Designing a nanobody against a phosphopantetheine binding protein

A phenylalanine on one of the target's helices offers a binder an oily ring, with charged residues nearby. The target is a phosphopantetheine binding protein from the Terrabacteria group, or possibly one domain of it.

Target sequence: MRDQTVVDVVFEEWRSALGAEHPAEDDDFFAAGGDSQLALQMVSRIERRLDIRFPLEVLFIEGTLGSVLNACEERVSA

Starting nanobody: EVQLVESGGGLVQPGGSLRLSCTTSTSIRVLARMGWYRQAPGKQRELVASITADGDTKYADSMKGRFTISRDNARNTVFLEMNNLTTEDTAVYYCNALRVWSRDDFDIYWGQGTQVTVSS

The predicted pose of the binder on its target:
């Protein structure tokens, strides 16, 4: 079961950055219109709200909302 | 300012095959990730397949087993082999590339797209 605080923050920031109404875990950041500026802004807000250091390479390699959630959950648990 | 040029699109019958090519204006080895995306009329753009500089591949679940992404570093080209095509595969296919300068500085490049039409 996912951490609800992480889910709430990540979904809100993803939705805000990309304009997605109903984000799904399989959604790809770049397919949804993401670019470098949006990625950096979204990640910065997530890092501040969750008090973590997000591995930006997750977006480069994986690119999905689910991968962002997983990475955030790992960092919050550390 | 990386330029990406797609080719190989066209009209094909259901069950047919096509090979798409995407040639880059820079050495493909400096690109961290390349990929193919597609967009059908009235639908959101979706990932089809991607490949990293290290050769790691990823496919959307619906394309698994029918499509193969590969790269030829010597020709600065990425390929998408598409087999057993159906009308649902009709879309504009876009080549995409990611160049990473640093953790906080990267660029995303898109080609103009090549039309694939699957029709009987």
């Amino acid at each position: 079961m996912r951490d609800q605080t992480v889910v709430d923050v990540v979904f809100e920031e993803w939705r805000s950055a990309l304009g997605a109404e109903h984000p799904a875990e399989d959604d790809d950041f770049f397919a949804a219109g993401g670019d470098s500026q949006l990625a950096l802004q979204m990640v910065s807000r997530i890092e501040r709200r969750l008090d973590i250091r997000f591995p930006l390479e997750v977006l480069f390699i994986e690119g999905t909302l689910g991968s962002v959630l997983n990475a955030c959950e790992e960092r919050v648990s550390a | 300012e990386v330029q990406l040029v797609e080719s190989g699109g066209g009209l094909v019958q259901p069950g047919g095959s096509l090979r798409l090519s995407c040639t880059t204006s820079t050495s493909i080895r400096v690109l961290a990730r390349m990929g193919w995306y597609r967009q059908a009329p009235g639908k959101q753009r979706e990932l089809v397949a991607s490949i990293t500089a290290d050769g790691d591949t990823k496919y959307a679940d619906s394309m698994k087993g029918r499509f193969t992404i590969s790269r030829d570093n010597a020709r600065n080209t990425v390929f998408l082999e598409m087999n057993n095509l159906t009308t649902e595969d009709t879309a504009v296919y876009y080549c995409n590339a990611l160049r990473v300068w640093s953790r906080d500085d990267f660029d995303i490049y898109w080609g103009q797209g090549t039309q694939v039409t699957v029709s009987s």

Numbering runs sequentially along each chain, without an antibody scheme. That phenylalanine, target F60, initially meets L98, V100 and F106 in the binder's CDR3 loop, while the binder's framework rests against target D28, F30 and A31. Every structure and outcome here is computed, and none is measured.

1. What happens when CDR3 takes the swaps R103→E, D104→Y and I108→L? The combination is predicted to be beneficial and is carried forward. Binder R103 pairs with target E47 but sits near the similarly positive R53, whereas E103 forms a salt bridge with R53, plausibly turning repulsion into attraction. Binder Y104 settles against target L40, and L108 keeps target F30.

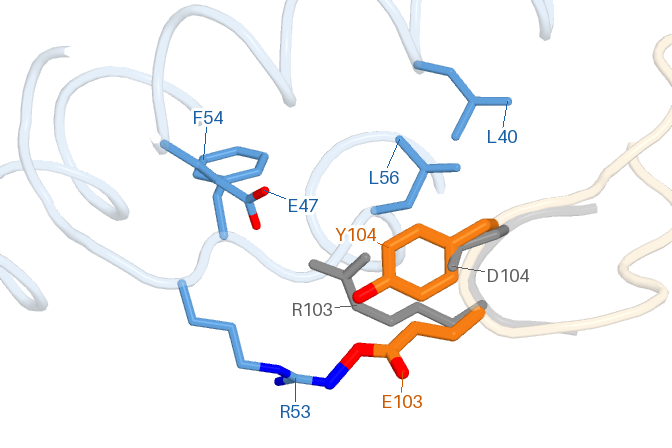
R103→E and D104→Y, with old side chains gray, new ones orange and target L40, E47 and R53 blue. Only one of the repeated predictions is pictured each time, with dashes for its possible hydrogen bonds; the text goes by what most predictions agree on, which may be fewer bonds.

2. How do T52→I in CDR2 and L98→I and V100→L in CDR3 fare? They are predicted to be beneficial and join the best design so far. The longer binder L100 reaches target E57 as well as F60, I98 keeps target F30 and F60, and I52 only grazes F60. Binder E103 gains a hydrogen bond between its backbone and that of target L56, suggesting a better seated loop.

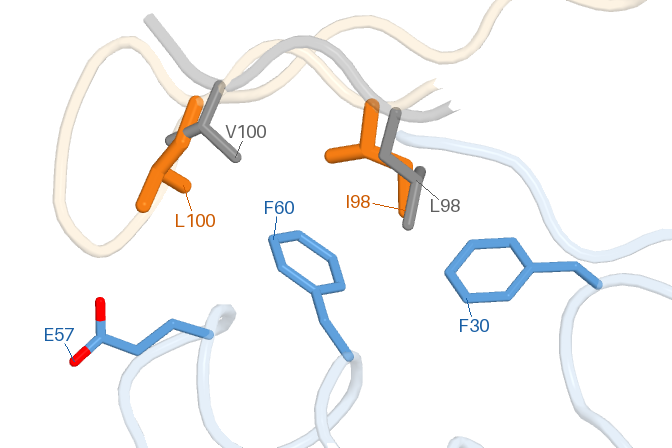
L98→I and V100→L beside target F30, E57 and F60.

3. What about R33→T in CDR1, with K58→M and D105→V? The set is predicted to be strongly deleterious, and no reliable binding arrangement emerges. Binder R33 lies against target F60 and hydrogen bonds to its backbone, which threonine is probably too short to do. Binder K58's contact with target E62 may also matter, while D105 only brushes target L56.

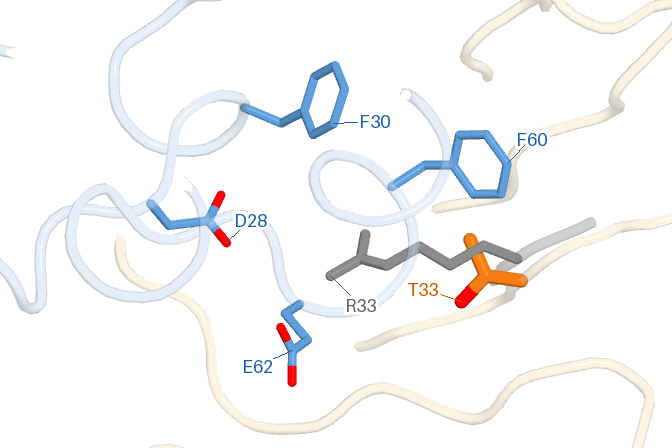
R33→T near target D28, F30, F60 and E62.

4. What follows from R33→Y, I52→K and I98→F? A strongly deleterious effect is predicted. Binder Y33 hydrogen bonds to target E57, K52 forms a salt bridge with it, and F98 keeps target F30 and F60. These contacts apparently cannot offset losing R33's bond to the target backbone and some framework packing against target D28 and F30.

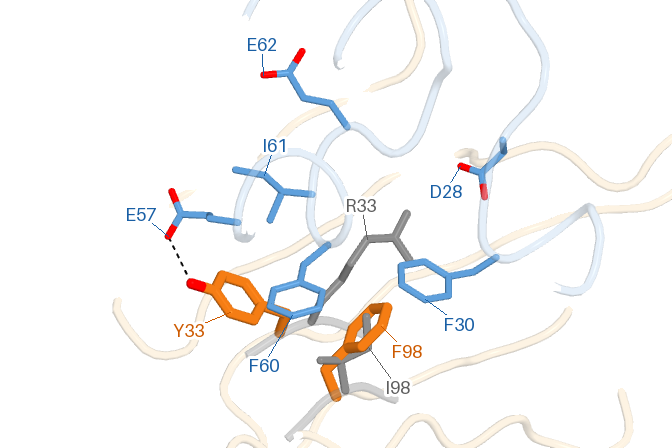
R33→Y and I98→F among target F30, E57, F60 and I61.

5. How does CDR3 respond to L100→I, E103→V and Y104→N? This round is predicted to be deleterious. Binder V103 cannot form the salt bridge with target R53, and I100 no longer reaches target E57. Where binder Y104 lies across target L40 and P55 and hydrogen bonds to E47 and R53, the smaller asparagine merely skims L40.

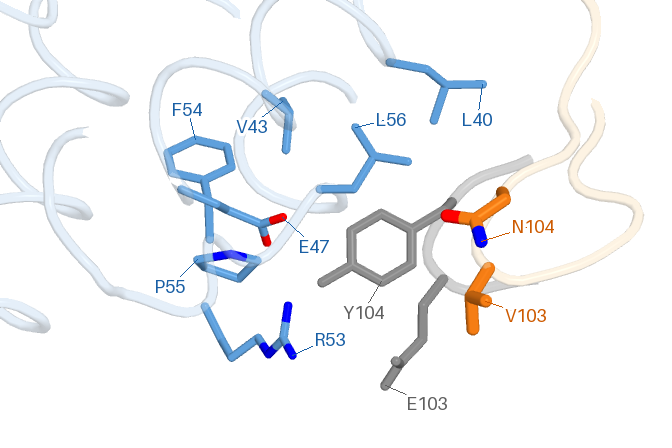
Y104→N and E103→V facing target L40, E47, R53 and P55.

6. Where do I98→M, Y104→L and F106→S lead? Together they are predicted to be strongly deleterious, leaving the nanobody without a dependable placement. Beforehand, binder I98 and F106 both touch target F30 and F60, and Y104 covers the patch around target E47. With all three changed, no single swap can be blamed.

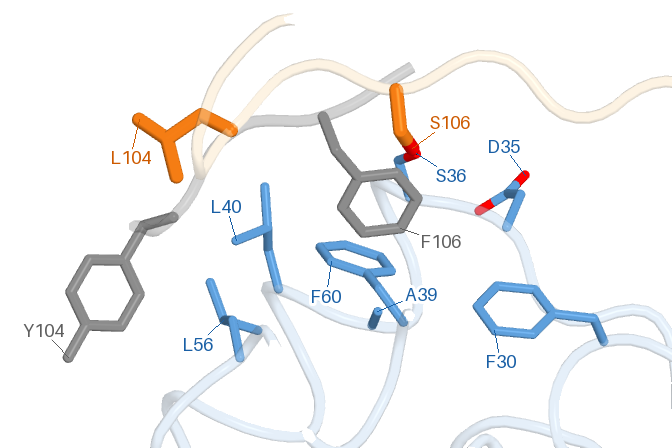
F106→S and Y104→L with target F30, S36, L40 and F60.

7. What comes of Y104→D, D105→E and L108→N? The prediction is a deleterious change. Binder D104 hardly reaches the target, E105 stays marginal, and N108 keeps target F30 but loses D35. The unchanged binder E103 loses its backbone bond to target L56, so the tyrosine may help hold its neighbor in place.

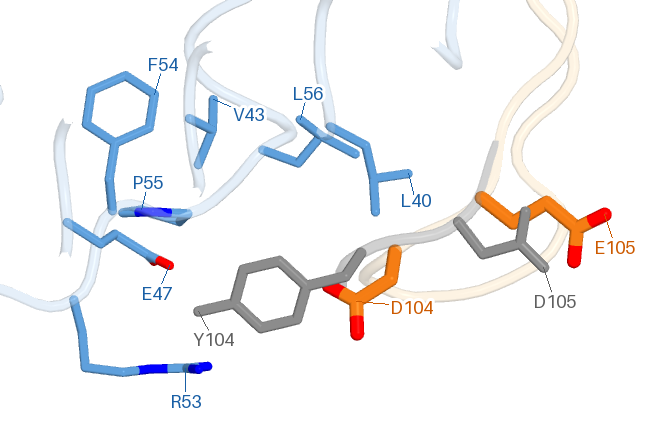
Y104→D and D105→E near target L40, E47, R53 and L56.

8. What if E103→D is paired with F106→W? The pair is predicted to be strongly deleterious. Binder D103 keeps its charge but loses the bridge to target R53, probably for lack of reach. W106 gains a backbone hydrogen bond to target S36 yet leaves L56 and F60, and binder Y104 loses target E47 and P55. Similar chemistry does not guarantee a similar fit.

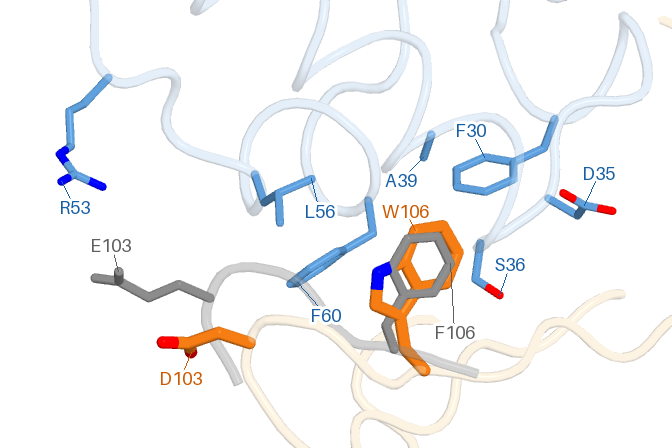
F106→W and E103→D beside target S36, R53, L56 and F60.

9. How do K58→H and F106→S turn out? They are predicted to be beneficial, and both are kept. Binder H58 still meets target E62. S106 gives up much of the ring's packing, but retains target F60 and hydrogen bonds through its backbone to target S36. Binder R33 gains target F30 and the E62 backbone, and binder L100 gains target L56, so a smaller residue may let others settle closer.

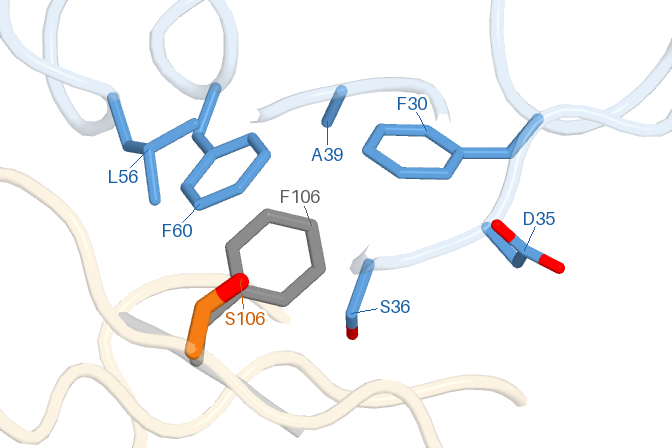
F106→S among target F30, S36, L56 and F60.

10. What is the effect of I52→T, E103→Y and Y104→D? It is predicted to be strongly deleterious, with no trustworthy model of the complex. The swaps remove the isoleucine against target I61, the charge paired with target R53 and the ring over target L40. Binder D104 might also repel target E47.

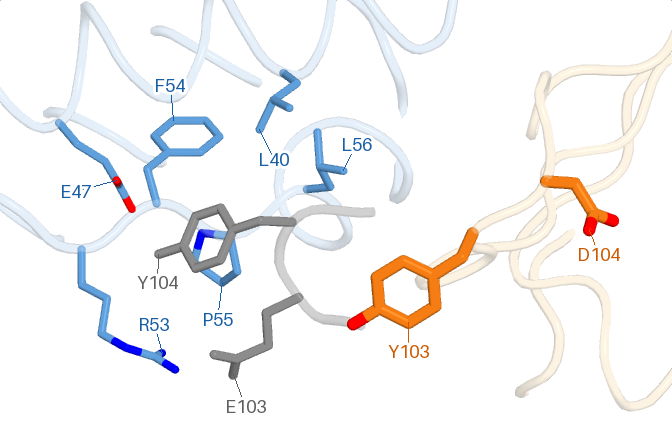
Y104→D and E103→Y, overlaid on the earlier design's pose, with target L40, E47 and R53.

11. How does the design take R33→K, E103→R and L108→Y? These swaps are predicted to be strongly deleterious, and the docking becomes uncertain. Binder R103 would again bring positive charge toward target R53. Lysine may not reproduce binder R33's bonds to the target backbone, and Y108 adds bulk where leucine meets target F30 and D35.

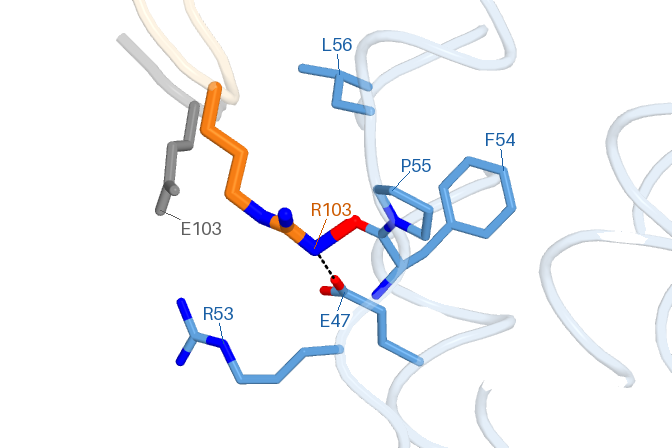
E103→R facing target E47, R53, P55 and L56.

12. What do H58→K and L108→E bring? The predicted result is strongly deleterious, with no convincing bound position. Lysine at binder position 58 already serves in earlier best designs, so suspicion falls on E108, which would put an acid beside target D35 and the oily F30.

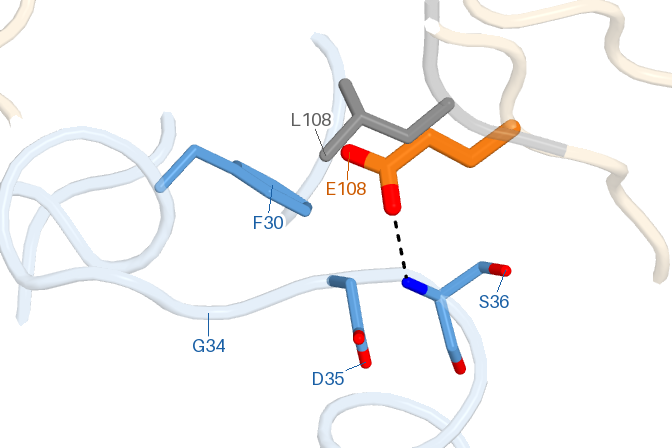
L108→E near target F30, G34, D35 and S36.

13. And if L108→E comes with S106→F? This too is predicted to be strongly deleterious. Binder F106 recovers its broad packing, but R33 loses target F30 and L100 loses target L56. Binder E108 leaves target F30 and sits near the negative D35, which supports the idea of repulsion without isolating it.

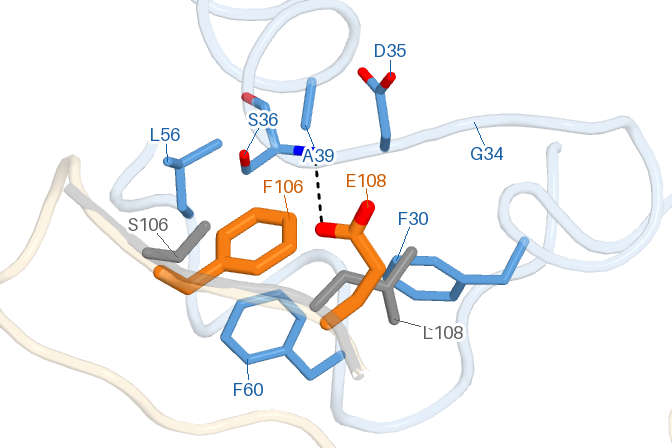
S106→F and L108→E beside target F30, D35, S36 and F60.

14. What happens with H58→Y and Y104→M? The two are predicted to be strongly deleterious, and no clear binding mode remains. Methionine is oily but lacks binder Y104's ring and hydroxyl, which seem to suit target L40, P55 and E47. The larger binder Y58, by target E62, may contribute too.

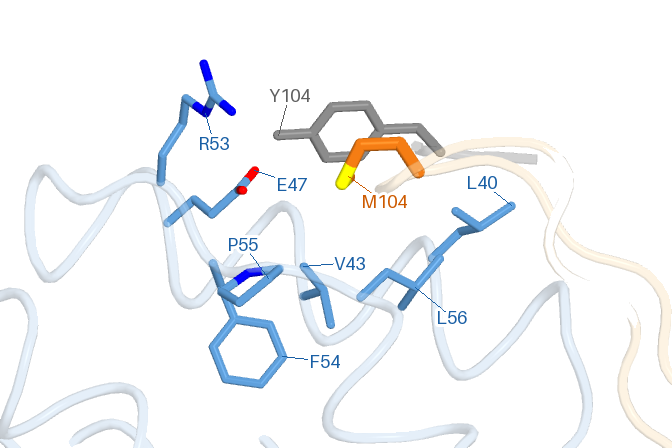
Y104→M with target L40, E47 and P55.

15. Where do I52→L, N96→D and L100→P take the design? The change is predicted to be strongly deleterious, leaving the interface unresolved. Proline replaces a leucine spanning target L56, E57 and F60 and may distort CDR3. Binder D96 would add charge near target F30, and L52 reshapes the side chain facing target I61.

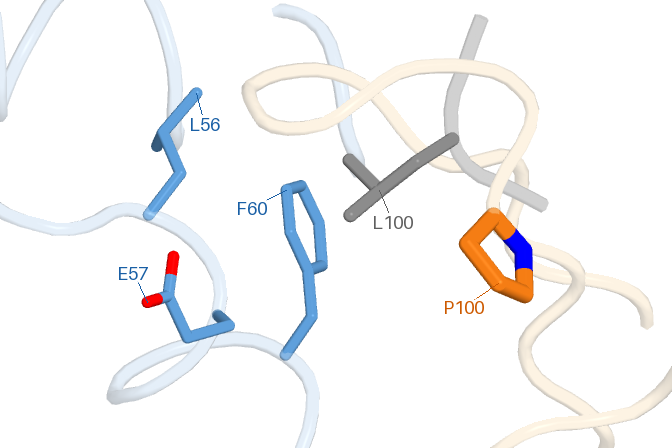
L100→P beside target L56, E57 and F60.

16. How do S50→R, D105→S and L108→F fare? They are predicted to be strongly deleterious, despite a new salt bridge from binder R50 to target E62. Binder S105 makes no lasting contact, and F108 reaches target F60. Binder R33 shifts toward target I61, losing its packing against F30 and F60 and its bond to E62, perhaps crowded by the larger newcomers.

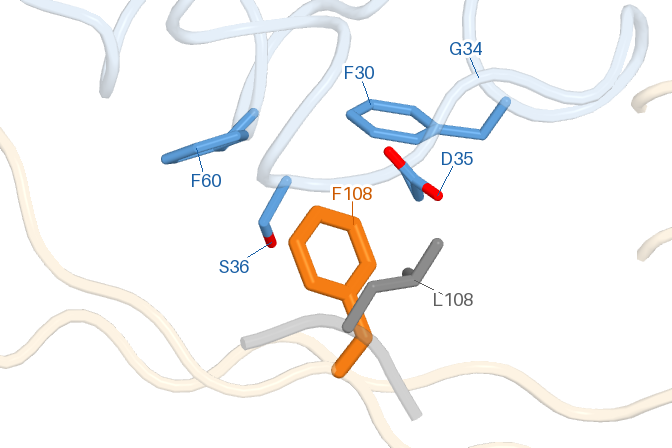
L108→F among target F30, D35, S36 and F60.

The best design overall comes from round 9 and carries the swaps of rounds 1, 2 and 9. It is predicted to be a large improvement on the start, with a confidently modelled interface.

Final nanobody: EVQLVESGGGLVQPGGSLRLSCTTSTSIRVLARMGWYRQAPGKQRELVASIIADGDTHYADSMKGRFTISRDNARNTVFLEMNNLTTEDTAVYYCNAIRLWSEYDSDLYWGQGTQVTVSS

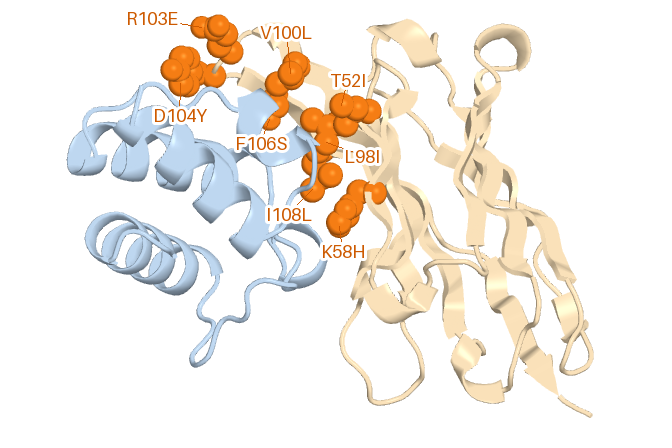
The whole final complex, with the target pale blue, the binder pale orange and side chains that differ from the start as orange spheres.

The predictions favor a binder that covers target F30 and F60 with medium-sized aliphatic side chains, here I98, L100 and L108, supported by framework Y37 and W110. They favor arginine at binder position 33, which lies against both rings, pairs with target D28 and bonds to the target backbone. Glutamate suits position 103, reaching target R53, and tyrosine suits 104, covering target L40 and P55 while bonding to E47. Binder I52 and H58 meet target I61 and E62, and a small serine suffices at binder position 106, at least alongside H58.

The predictions disfavor like charges beside target R53 or D35, shorter side chains at binder positions 103 and 104, and new contacts that come at the expense of binder R33. Because every round combines swaps, these preferences for single positions remain inferences.